# Shaping a minibinder for an SCP2 domain

How can a small helical protein hold a patch of β-strands that mixes oily side chains with acids and bases? It has to cover nonpolar surface while leaving each charged group with water or a partner. That is the problem posed by this site on an SCP2 domain-containing protein from Pseudomonadota. Every structure and binding effect described here is computed, and none has been measured.

Target: MAVVDAMGDWGHRWVTTQATMAHLDVKLLMWNMRRKINPDPMPRRRSIIQIIYRDLSLQSRNWWLIAEPGRDVDLCLVDPGFDVDLYITTDLRTMTEVWMGYRPIAGAIDGGSLVLVGNRELEATFQTWLGASRYAAMEKCVA

Starting binder, 68 residues: SDEAVREARARKLAEQFGITDPEEVSTVVSVLLRAAKGGYENETGAERRSRKRAREIMRNAIRRQAEQ

Each candidate is made from the running best and compared with it. All changes are in the binder.

## The binder's first and third helices

Problem: The starting design has no reliable modelled position on the target, so its contacts are unknown. What does R51->Y, in helix 3, do for it?

Solution: The predicted effect is negative. With an aromatic ring in place of the positive charge, the binder is still unplaced, and no contact can explain the result.

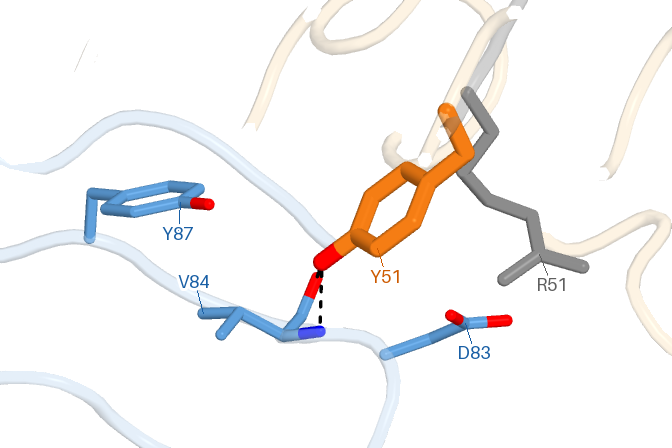
R51->Y near target D83, V84 and Y87, with the old side chain gray, the new one orange and target residues blue. These views use one predicted model apiece and draw its polar contacts as dashes; the discussion ignores those that don't recur across predictions.

Problem: R6, in helix 1, also has no known partner yet. How does the neutral amide of R6->Q fare?

Solution: This change has a negative predicted effect. The binder's position stays uncertain, leaving the cause open.

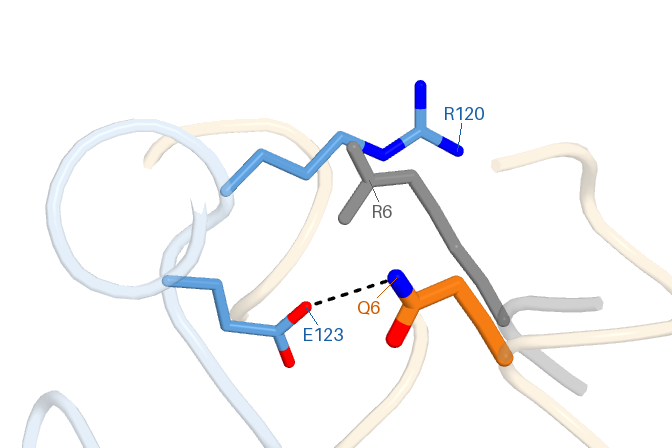
R6->Q beside target R120 and E123.

Problem: A10->Y puts a large ring on helix 1, where alanine has no established contact. What follows?

Solution: The predicted effect comes out negative. The added bulk yields no dependable docking to interpret.

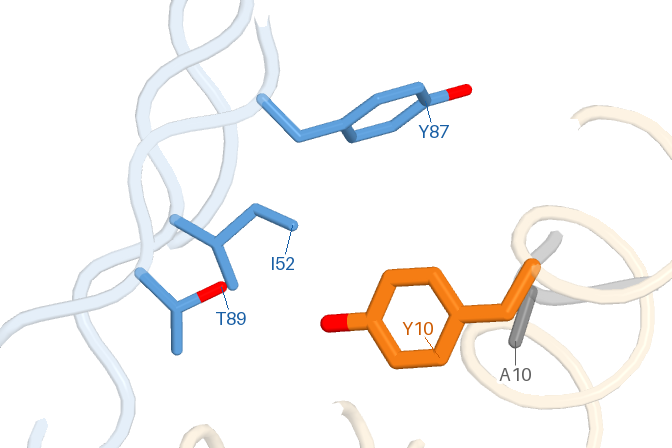
A10->Y near target I52, Y87 and T89, with the old binder laid onto the new pose.

Problem: What about R9->Y, which replaces another helix 1 arginine with no assigned partner?

Solution: Here too the predicted effect is negative. No trustworthy interface emerges, and the starting design remains the running best.

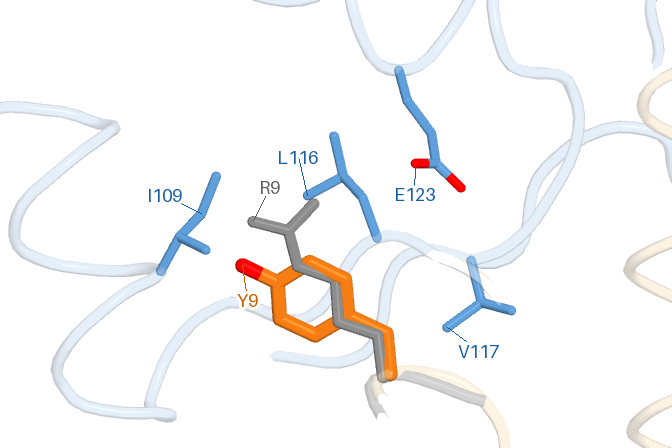
R9->Y with target I109, L116, V117 and E123.

Problem: Q16 lies further along helix 1, its contacts equally unknown. What does Q16->H do?

Solution: The predicted effect is positive, and H16 is carried forward. The binder now takes a defined position, with the histidine against target R54 and T89. A flat, polar ring probably suits these partly polar neighbours, and it is less floppy than glutamine.

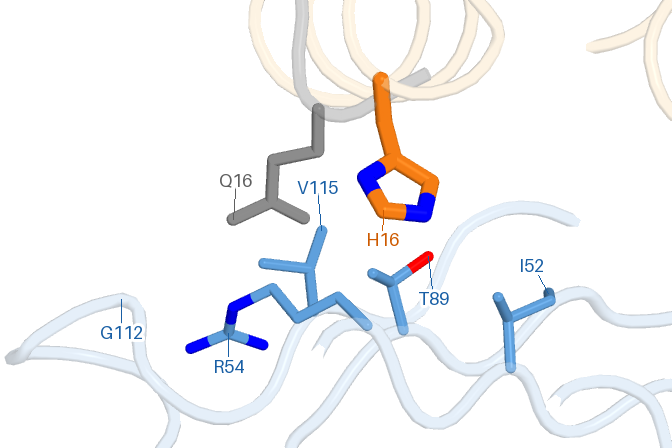
Q16->H among target I52, R54, T89, G112 and V115.

Problem: In the running best, binder R6 forms a salt bridge with target E123 and lies against target R120, despite their like charges. How does R6->K compare?

Solution: Its predicted effect is negative, and the binder's placement becomes uncertain again. Charge alone seems insufficient. Arginine's flat guanidinium group can stack on another arginine while pairing with a carboxylate, which lysine's amine cannot readily copy.

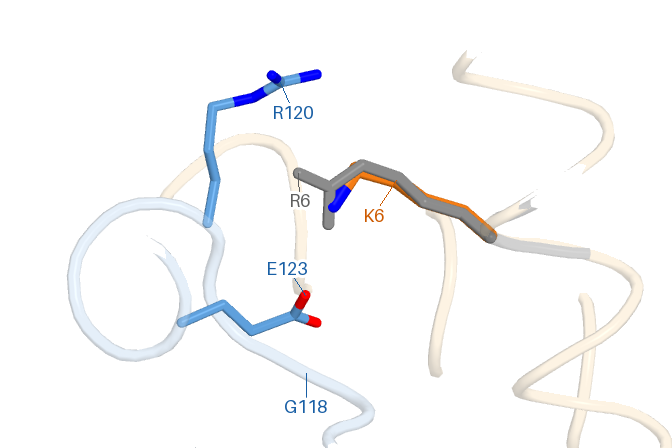
R6->K beside target G118, R120 and E123.

Problem: Binder M58, in helix 3, rests on target Y87. What happens with M58->P?

Solution: The predicted effect is strongly negative. No reliable docking remains. Proline lacks a backbone NH, so it probably distorts the helix as well as removing methionine's reach toward the tyrosine.

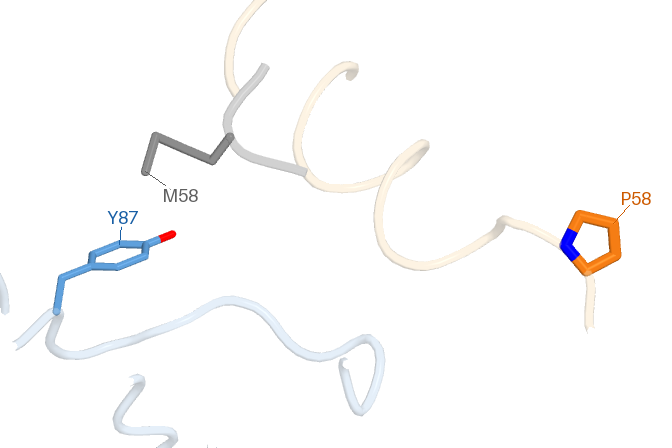
M58->P near target Y87, with the variant laid onto the earlier design's pose.

Problem: Binder K12, in helix 1, only grazes target G112. What does the nonpolar K12->L bring?

Solution: The predicted effect is essentially neutral, and K12 stays. Leucine just brushes target V115, so this position is probably too peripheral for either side chain to matter much.

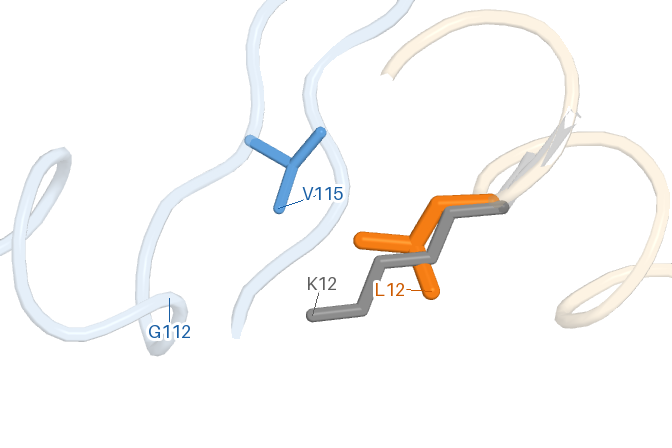
K12->L near target G112 and V115.

## The binder's second and third helices

Problem: Neither binder V31, in helix 2, nor binder K52, in helix 3, touches the target consistently. What do V31->Q and K52->L do together?

Solution: The pair has a large positive predicted effect, and both changes are kept. Neither new residue makes a lasting target contact. Elsewhere, binder R51 settles against target D83, while binder H16 leaves target T89. These shifts hardly explain the gain. Glutamine and leucine favor helices and may steady the binder's fold, but neither change can be credited alone.

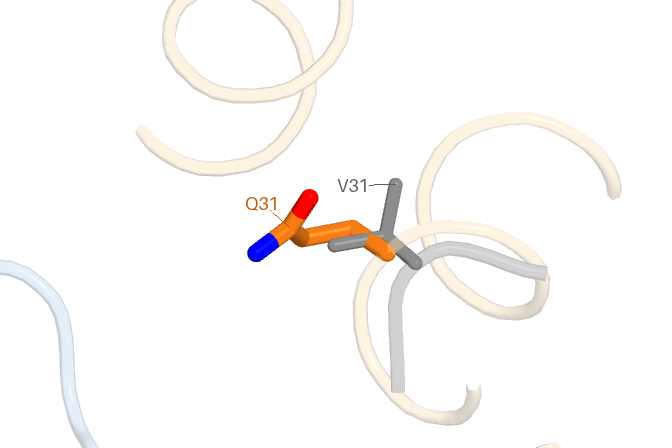
V31->Q, with no target residue close enough to be drawn.

Problem: Binder R55, in helix 3, lies against target D83 and forms a salt bridge with it. What is the result of R55->K?

Solution: A negative effect is predicted. Lysine hydrogen-bonds to the backbone of target G81 but loses both contacts with D83. Arginine's longer reach and broader charged tip probably fit this acidic loop better.

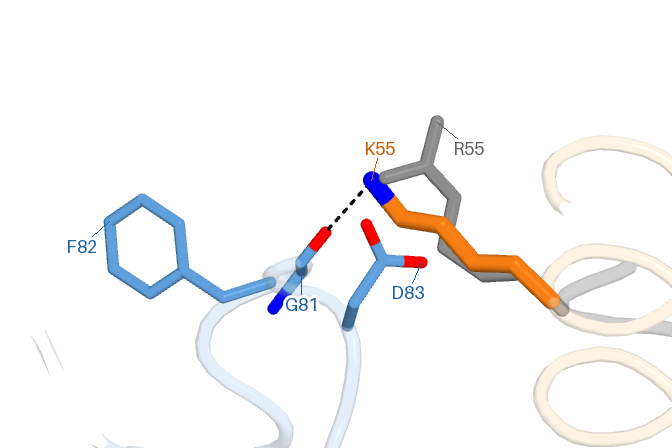
R55->K by target G81, F82 and D83.

Problem: Binder A36, in helix 2, sits against target R120, and their backbones share a hydrogen bond. How does A36->D fare beside that arginine?

Solution: The predicted effect is negative, so A36 stays. Aspartate still touches R120 and bonds to its backbone, but the backbone-to-backbone link is gone and no salt bridge forms between them. Binder R9 gains a salt bridge with target E123, and binder I62 meets target I52. These gains perhaps cannot repay crowding a carboxylate into a spot that fits a methyl group.

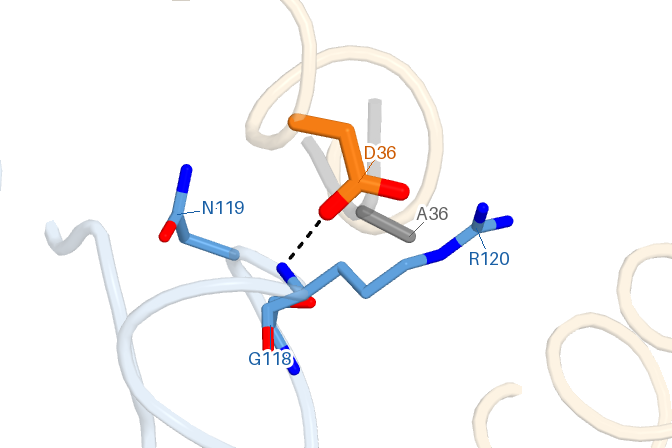
A36->D next to target G118, N119 and R120.

## The target's strands and the R120 edge

Problem: Binder L32, in helix 2, presses on target Y87 and V117. What does L32->M do there?

Solution: With a positive predicted effect, this candidate becomes the running best. Methionine keeps the same partners. Binder R55 stops packing on target D83, and binder R59 loses a salt bridge with target D79, so the contacts do not account for the gain. Leucine's forked end may simply fit awkwardly.

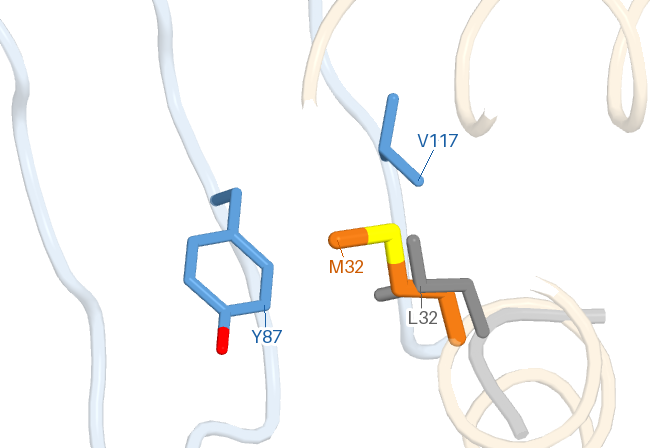
L32->M against target Y87 and V117.

Problem: Binder R6 now bonds to the backbone of target G118 as well as meeting R120 and E123, and binder L13, in helix 1, leans on target Y87. What comes of R6->K with L13->Q?

Solution: The predicted effect is sharply negative, with no credible pose left. Glutamine may be too polar for a place against the ring. However, R6->K alone unsettled an earlier design, so the share due to L13->Q is unknown.

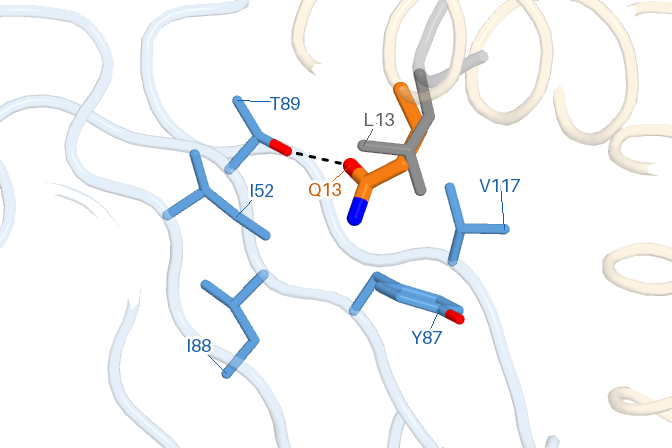
L13->Q with target I52, Y87, I88, T89 and V117.

Problem: Binder M32 lies against target Y87 and V117. How does the shorter side chain of M32->V compare?

Solution: Valine has a positive predicted effect and is carried forward. It keeps both partners. Binder R9 now packs on target V117 and bonds to the backbone of target L116, while binder Q65 reaches target L58. A compact residue may let the helices seat more closely. Size cannot be the whole story, since methionine outdid the similarly sized leucine.

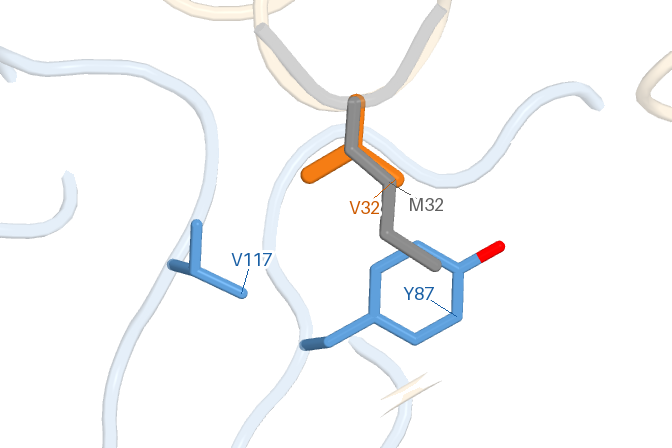
M32->V against target Y87 and V117.

Problem: Binder F17, in helix 1, covers target I52. What does F17->L do?

Solution: The effect is predicted to be negative. Leucine still touches I52, binder H16 regains target T89, and binder Q68 meets target L58, but binder R9 loses its bond to target L116. The broader phenyl ring probably fills the space better and helps hold helix 1 in place.

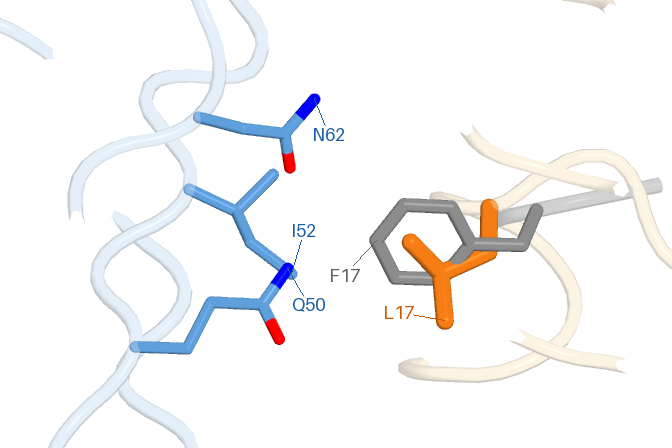
F17->L near target Q50, I52 and N62.

Problem: Binder R6 engages target G118, R120 and E123, while binder V32 touches target Y87 and V117. What do R6->H and V32->I do as a pair?

Solution: Together they have a negative predicted effect. Isoleucine keeps valine's partners. Histidine lies against R120 and hydrogen-bonds to it and to E123, but the salt bridge and the G118 bond disappear. That loss is a plausible cause, although isoleucine's extra bulk could contribute.

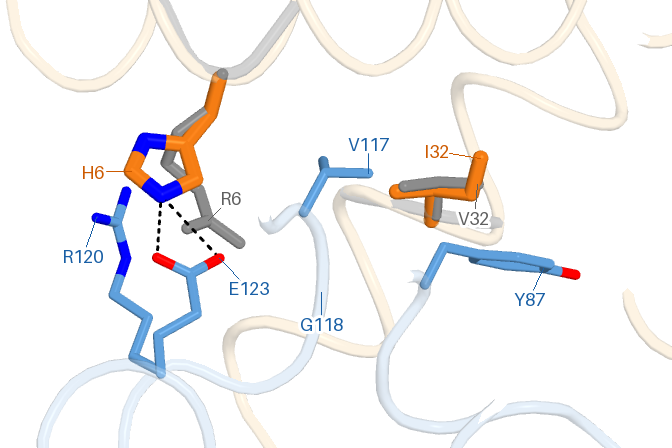
R6->H and V32->I with target Y87, V117, G118, R120 and E123.

Problem: With binder R6 making those same contacts and binder L13 on target Y87, what follows from two aromatic changes, R6->Y and L13->F?

Solution: The predicted effect is heavily negative, and the binder can no longer be placed with confidence. Tyrosine cannot supply the salt bridge, and phenylalanine may crowd Y87. Either or both could be responsible.

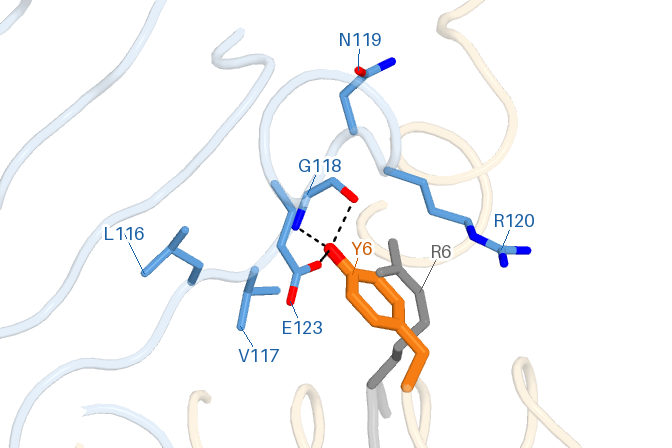
R6->Y with target L116, V117, G118, N119, R120 and E123.

## The whole interface

The overall best is the candidate that introduced M32->V. It differs from the start by Q16->H, V31->Q, L32->V and K52->L, and is predicted to bind far better, with a confidently modelled interface.

Final binder: SDEAVREARARKLAEHFGITDPEEVSTVVSQVLRAAKGGYENETGAERRSRLRAREIMRNAIRRQAEQ

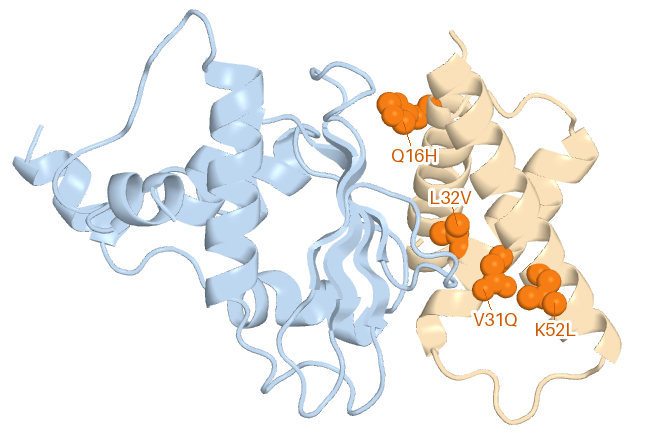
The final complex, with the target pale blue, the binder pale orange and side chains that differ from the start as orange spheres.

At the centre, the predictions favor nonpolar packing: binder L13, V32 and M58 on target Y87, with V32 also on target V117. Valine is the preferred residue tried at position 32. Nearby they favor rings, with binder F17 on target I52 and binder H16 on target I52 and R54. Binder I62 and Q65 extend the contact to target W64 and L58.

At the charged edges, they favor arginine. Binder R6 joins target G118, R120 and E123, binder R9 lies along target V115 to V117, and binder R51 and R55 pair with target D83. Target R120 also forms salt bridges with binder D2 and E3, which were never varied. The small binder residues A35 and A36 bring their backbone within bonding reach of target N119 and R120. Away from the target, binder Q31 and L52 are favored as a pair.

The predictions argue against lysine at binder position 6 or 55, aspartate at 36, leucine at 17 and proline at 58. What they favor is a snug nonpolar centre on intact helices, flanked by arginines that reach the target's acids and backbone.